# Designing a minibinder for ribosomal protein eS24

The target is small ribosomal subunit protein eS24 from Methanocaldococcus jannaschii.

Target sequence: MEIKILSERYNPLLKRKEYRFIVDHDGPTPTFKDVKLKLAAILNANKDLLIVEKIVEEAGMQRARGYAKLYDNEEMLKLVEREHILRKNKIEEETAAEEGE

Starting binder sequence: MSEEEEEAMVAFLIALLEVLKELRAKNPGDGKLTKFYQKKIDKTSELINKIDERAFDREEAEEQQ

The two are predicted to dock like this:
């Protein structure tokens, strides 16, 4: 799969960068996990500060459109991000992270 | 809504979100109050993101003209 950034915006009130992007893929629709890991590598960003919010498949094109946010810090991410979005963005640490607090 | 008005609204909603999360933290284990504050937190967070996405969409549309 290949990701191309279409546009970038910084919101100083929310202290985050915002990205619109496309995903070209040969197989099934990419998961949030797959996109998050690839996008973090492309942006050279901390994956824990990166939130993929939307991945919308374009009919008949093996292409999806996406929206993602990269926060400056974890405090703002935890404040403004909705819990259902955070759950979509968990990679593999559901209960172990809570034990570590 | 003007850009200045949107920024003022977002700043207010951020402050509201902080207050709502404090209220939720003060009511641990009470399912009714916890769910009430959680619902308000979710709606507030959603509104923040909708305002910001609208601003982003507006900027993209201006670039295409």
């Amino acid at each position: 799969m290949e990701i191309k950034i279409l546009s970038e915006r910084y919101n100083p009130l929310l202290k985050r960068k915002e990205y619109r992007f496309i995903v070209d893929h040969d197989g099934p629709t990419p998961t949030f996990k797959d996109v998050k890991l690839k996008l973090a590598a492309i942006l050279n960003a901390n994956k824990d500060l990166l939130i993929v919010e939307k991945i919308v498949e374009e009919a008949g094109m093996q292409r999806a459109r996406g929206y993602a946010k990269l926060y400056d810090n974890e405090e703002m991410l935890k404040l403004v991000e909705r819990e259902h979005i955070l759950r979509k963005n968990k990679i593999e640490e559901e209960t172990a992270a809570e034990e570590g607090e | 809504m003007s850009e200045e008005e949107e920024e003022a609204m977002v700043a207010f909603l951020i402050a509201l979100l902080e207050v709502l999360k404090e209220l939720r933290a003060k009511n641990p284990g009470d399912g009714k109050l916890t769910k009430f504050y959680q619902k308000k937190i979710d709606k507030t967070s959603e509104l923040i993101n909708k305002i910001d996405e609208r601003a982003f969409d507006r900027e993209e549309a201006e670039e295409q003209q």

All structures and binding changes here come from a model's predictions for each variant, not from measurement.

## Round 1

Q: How does p.Ile48Tyr, in the binder's second helix, compare with the starting design, the first parent?

A: It comes out far behind in the prediction, so the parent stays. Ile48 rests against target Leu14, whereas the tyrosine variant cannot be placed reliably. A larger, polar-tipped ring may not fit this hydrophobic spot.

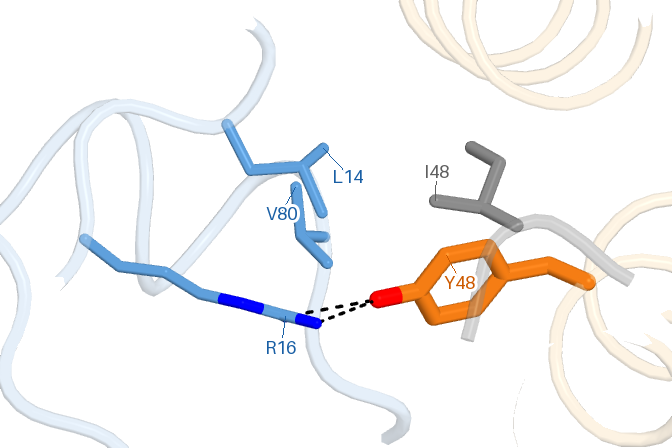
The p.Ile48Tyr replacement, with the old side chain gray, the new one orange, and target Leu14, Arg16 and Val80 blue. The close-ups each come from a single predicted structure, whose polar contacts are dashed; the discussion ignores those that don't recur across predictions.

## Round 2

Q: What does p.Glu7Trp do in the first helix?

A: The prediction puts it about level, and it is not kept. Glu7 touches target Leu13, and tryptophan also reaches Asn11. Contacts elsewhere with target Arg82 and Tyr67 disappear, possibly offsetting the added surface.

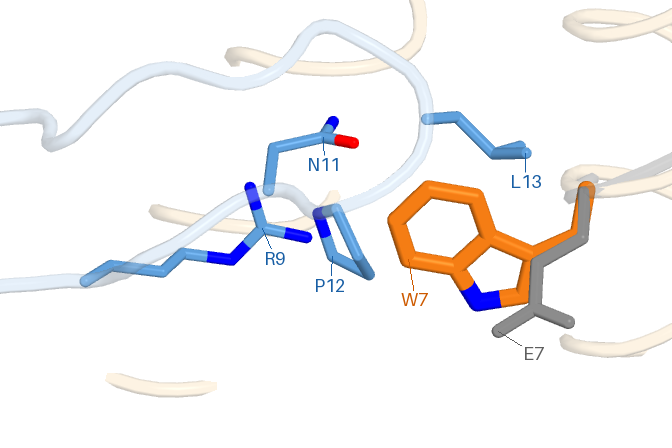
The p.Glu7Trp replacement beside target Arg9, Asn11, Pro12 and Leu13.

## Round 3

Q: How does p.Ile48Met/p.Ala55Glu/p.Phe56Met fare in the second helix?

A: It falls far behind in the prediction and is dropped, with no dependable binding arrangement. In the parent, Ile48 meets target Leu14, Ala55 grazes Arg9, and Phe56 lies across target strand residues 7–9, 18–20 and Tyr67. Losing that broad aromatic contact is a plausible cause, though no replacement is tested separately.

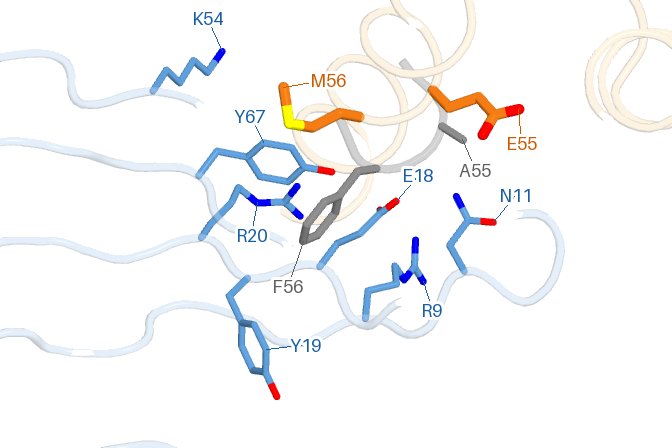
The p.Ala55Glu/p.Phe56Met replacements near target Arg9, Glu18, Arg20 and Tyr67.

## Round 4

Q: What follows from p.Leu17Phe in the first helix?

A: The parent stays far ahead in the prediction. Its Leu17 nestles against Leu79 and Val80 on a target helix, while the variant's placement is uncertain. Both side chains are hydrophobic, so the ring's size or shape is the likely problem.

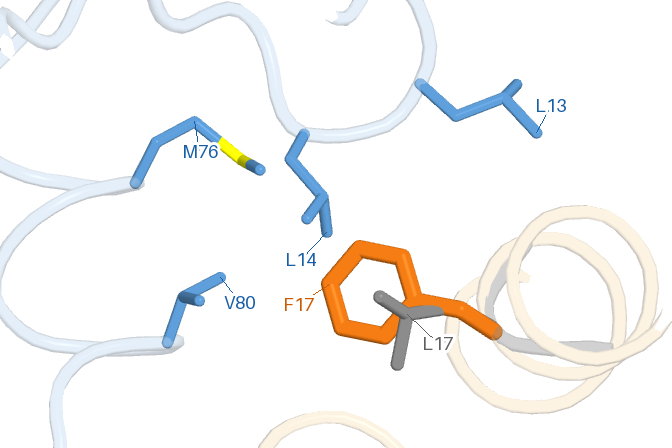
The p.Leu17Phe replacement near target Leu13, Leu14, Met76 and Val80, with the old binder overlaid on the new pose.

## Round 5

Q: Where does p.Ser45Gln, in the second helix, leave the design?

A: Slightly ahead in the prediction, making it the new parent. Ser45 touches target Arg82. Glutamine keeps that contact, reaches Val80 and hydrogen-bonds to the target backbone at Leu79 and Glu81. Its longer reach probably lets the amide use these backbone groups.

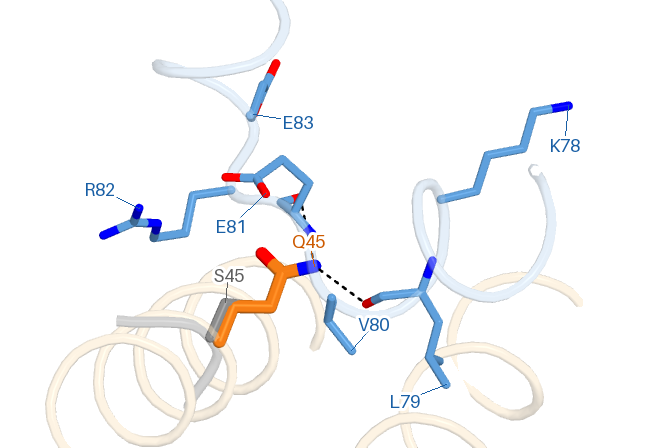
The p.Ser45Gln replacement beside target Leu79, Val80, Glu81 and Arg82.

## Round 6

Q: What is the effect of p.Ala55Ser, farther along that helix?

A: It roughly ties in the prediction, and the parent stands. Alanine only brushes target Arg9, whereas serine hydrogen-bonds to it. Other contacts come and go, and the new bond may do little more than replace one with water.

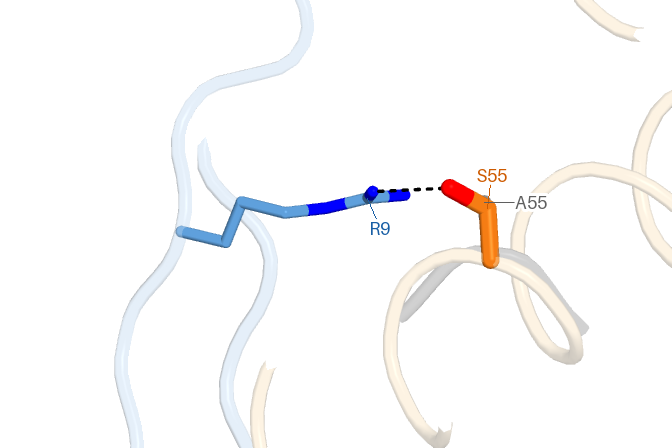
The p.Ala55Ser replacement next to target Arg9.

## Round 7

Q: How does p.Glu46Lys/p.Asp52Ala/p.Glu60Ile, replacing acidic residues in the second helix, compare?

A: It comes out ahead in the prediction and becomes the parent. Asp52 forms salt bridges with target Arg9 and Arg16 but sits near the target's negative Glu18. Ala52 instead bonds to Arg9 through its backbone. Ile60 stays against target Ser7, giving up a hydrogen bond there and a salt bridge to Arg20. Lys46 leans on target Arg82 despite their like charges, while binder Asp42 gains a salt bridge to that arginine.

Relief of repulsion near target Glu18 may help, but the credit belongs to the set.

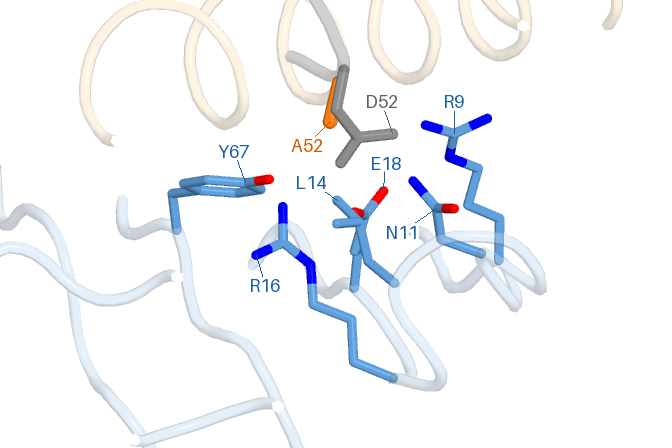
The p.Asp52Ala replacement among target Arg9, Asn11, Arg16 and Glu18.

## Round 8

Q: What happens with p.Glu7Asp/p.Gln38Ser/p.Glu59Met, spanning both helices?

A: The variant edges slightly ahead in the prediction and is carried forward. Binder position 7 still touches target Leu13, and position 38 has no lasting contact before or after. Met59 trades a salt bridge with target Arg9 for packing against it. Arginine's hydrocarbon stem may suit methionine, though that contribution is not isolated.

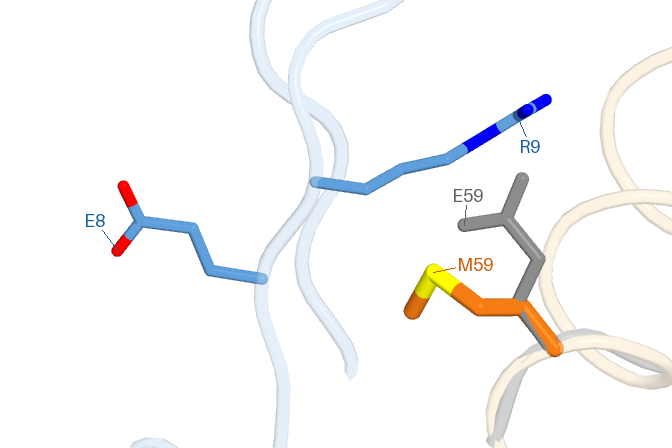
The p.Glu59Met replacement beside target Glu8 and Arg9.

## Round 9

Q: How does p.Lys39Arg/p.Gln45Ser/p.Asn49Gln fare in the second helix?

A: It runs about even in the prediction, leaving the parent in place. Neither residue at binder position 39 steadily engages the target. Ser45 bonds to the target backbone at Val80 instead of Leu79 and Glu81. Gln49 preserves asparagine's hydrogen bonds to target Arg16, Lys69 and Val80, suggesting that either amide can serve.

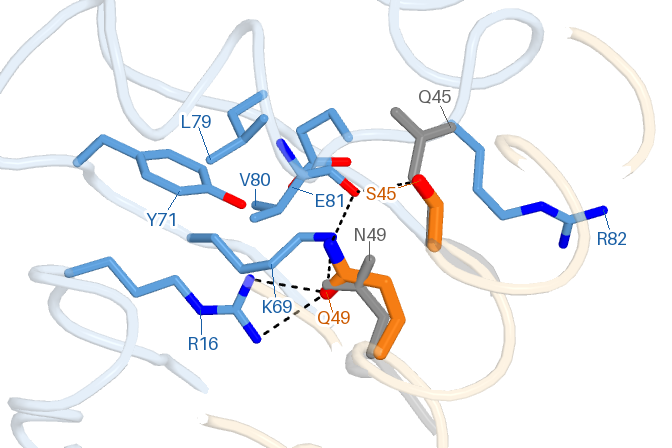
The p.Gln45Ser/p.Asn49Gln replacements near target Arg16, Lys69, Val80 and Arg82.

## Round 10

Q: What does p.Gln45Phe/p.Ala52Met/p.Glu53Trp do to the same helix?

A: It lands far behind in the prediction, without a trustworthy placement, and is discarded. Phenylalanine cannot make Gln45's side-chain hydrogen bonds, and tryptophan cannot form binder Glu53's salt bridges to target Arg20 and Lys54. Methionine adds bulk where Ala52 approaches target Arg9. Lost polar contacts and crowding could both contribute.

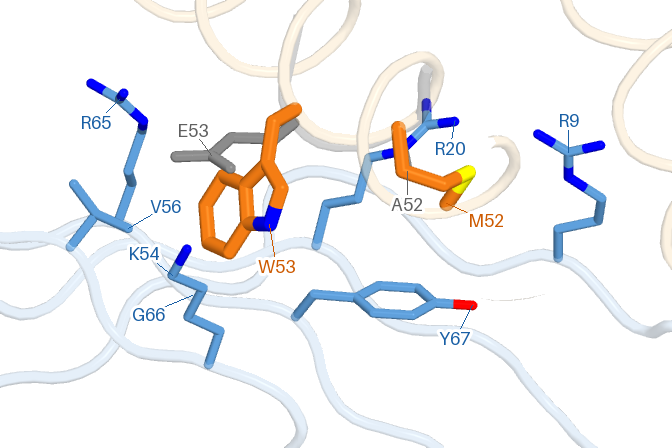
The p.Ala52Met/p.Glu53Trp replacements near target Arg9, Arg20, Lys54 and Tyr67, with the old binder overlaid on the new pose.

## Round 11

Q: Where does p.Ala52Trp/p.Glu53Ala/p.Ile60Asn place the design?

A: Far behind in the prediction, so the parent remains. No reliable complex emerges. Tryptophan may crowd the target strands near Ala52, alanine cannot keep binder Glu53's salt bridges, and asparagine may weaken Ile60's packing against target Ser7 and Arg20. These effects cannot be separated.

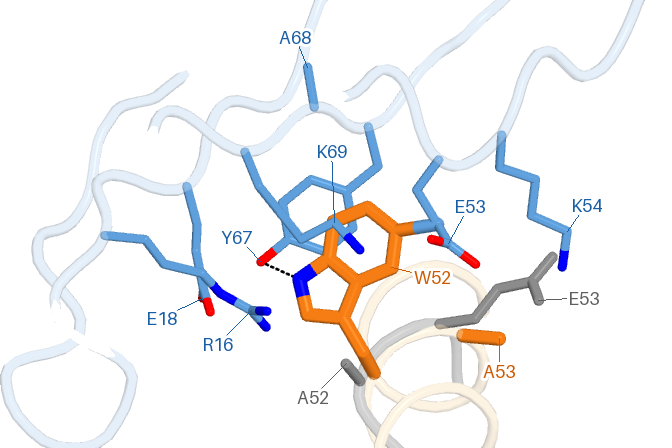
The p.Ala52Trp/p.Glu53Ala replacements near target Arg16, Glu18, Lys54 and Tyr67, with the old binder overlaid on the new pose.

## Round 12

Q: What comes of p.Arg24Glu/p.Gln45Arg/p.Ile48Phe, across both helices?

A: In the prediction it trails far behind, its docking uncertain, and it is set aside. Arg24 has no persistent target contact in the parent. Arg45 would put positive charge near target Arg82, and Phe48 a ring against target Leu14. The latter echoes round 1, though any of these replacements could contribute.

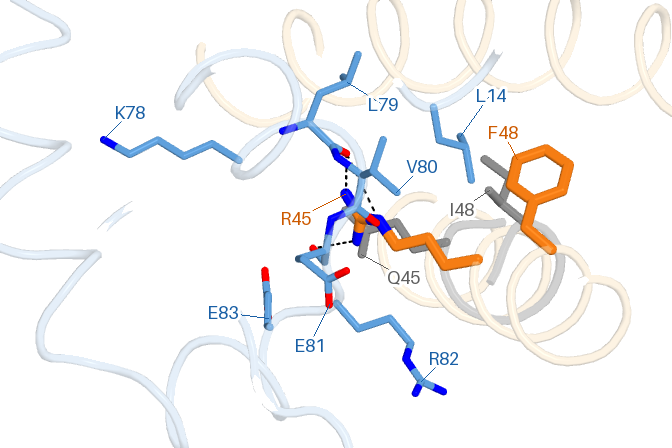
The p.Gln45Arg/p.Ile48Phe replacements near target Leu14, Leu79, Val80 and Arg82.

## Round 13

Q: How does p.Asp7Glu/p.Ile14Leu/p.Gln45Ser compare with the parent?

A: The two finish about level in the prediction, and the parent is retained. In the first helix, positions 7 and 14 still touch target Leu13 and Leu14, respectively, as expected of conservative replacements. Ser45 again bonds to the target's Val80 backbone. Binder Arg24 gains a salt bridge to target Glu83, while Leu17 loses touch with Val80, so small effects may cancel.

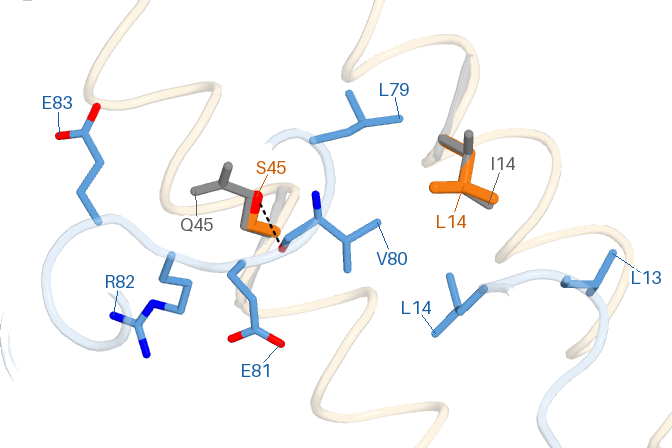
The p.Ile14Leu/p.Gln45Ser replacements near target Leu13, Leu14, Val80 and Arg82.

## Round 14

Q: What is the effect of p.Gln45Ser/p.Lys46Glu/p.Ala52Asp, restoring starting residues in the second helix?

A: It comes out behind in the prediction and is not adopted. Ser45 and Glu46 both touch target Arg82. Asp52 regains salt bridges to target Arg9 and Arg16, along with its closeness to Glu18, while binder Asn49 loses its hydrogen bonds to target Arg16, Lys69 and Val80. Because Ser45 is tolerated in rounds 9 and 13, the restored acids are the likelier cause.

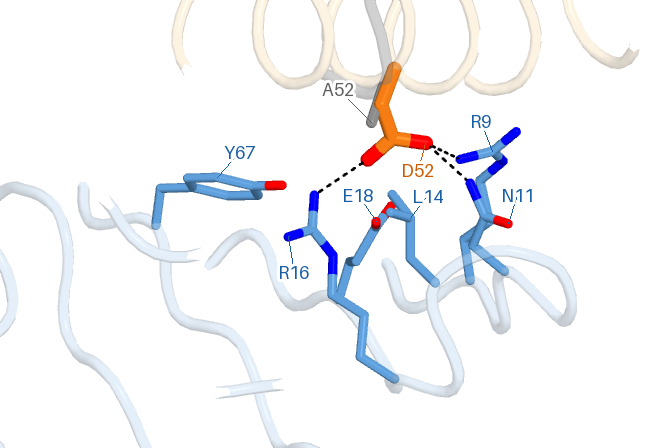
The p.Ala52Asp replacement among target Arg9, Asn11, Arg16 and Glu18.

## What the target wants from a binder

The best design is the parent from round 8, carrying p.Glu7Asp/p.Gln38Ser/p.Ser45Gln/p.Glu46Lys/p.Asp52Ala/p.Glu59Met/p.Glu60Ile. It comes out far ahead of the start in the prediction, with a confidently modelled interface.

Final binder sequence: MSEEEEDAMVAFLIALLEVLKELRAKNPGDGKLTKFYSKKIDKTQKLINKIAERAFDRMIAEEQQ

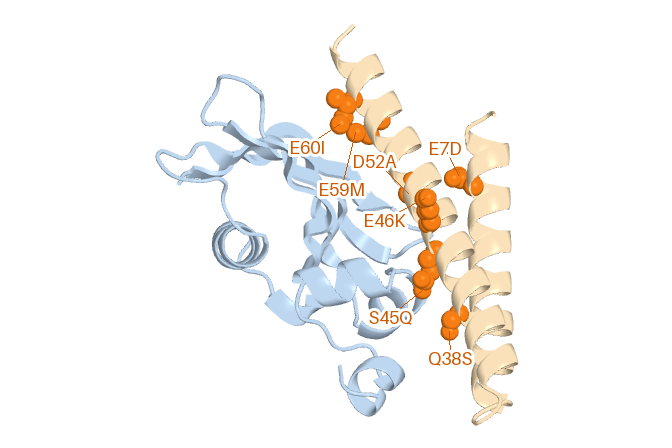
The final complex, with the target pale blue, the binder pale orange and side chains that differ from the start as orange spheres.

The predictions favor aliphatic side chains at binder positions 14 and 48 against target Leu14, and at 17 against target Leu79 and Val80. Along the target's strands, they favor designs with aromatic Phe56, small Ala52 and hydrophobic Met59 and Ile60, although these are only varied in combinations.

The favored polar residues are glutamine at binder position 45, with serine close behind, an amide at 49, and glutamate at 53 facing target Arg20 and Lys54. Binder Lys21 bonds to the target backbone, and Asp42 and Asp57 pair with target Arg82 and Arg20, but their importance is untested.

The predictions argue against aromatic rings at binder positions 17 and 48, and against combinations that enlarge residue 52 while removing Glu53. They also favor alanine over aspartate in the combinations tried at position 52, suggesting that a salt bridge must be weighed against nearby like charges and its neighbors' hydrogen bonds.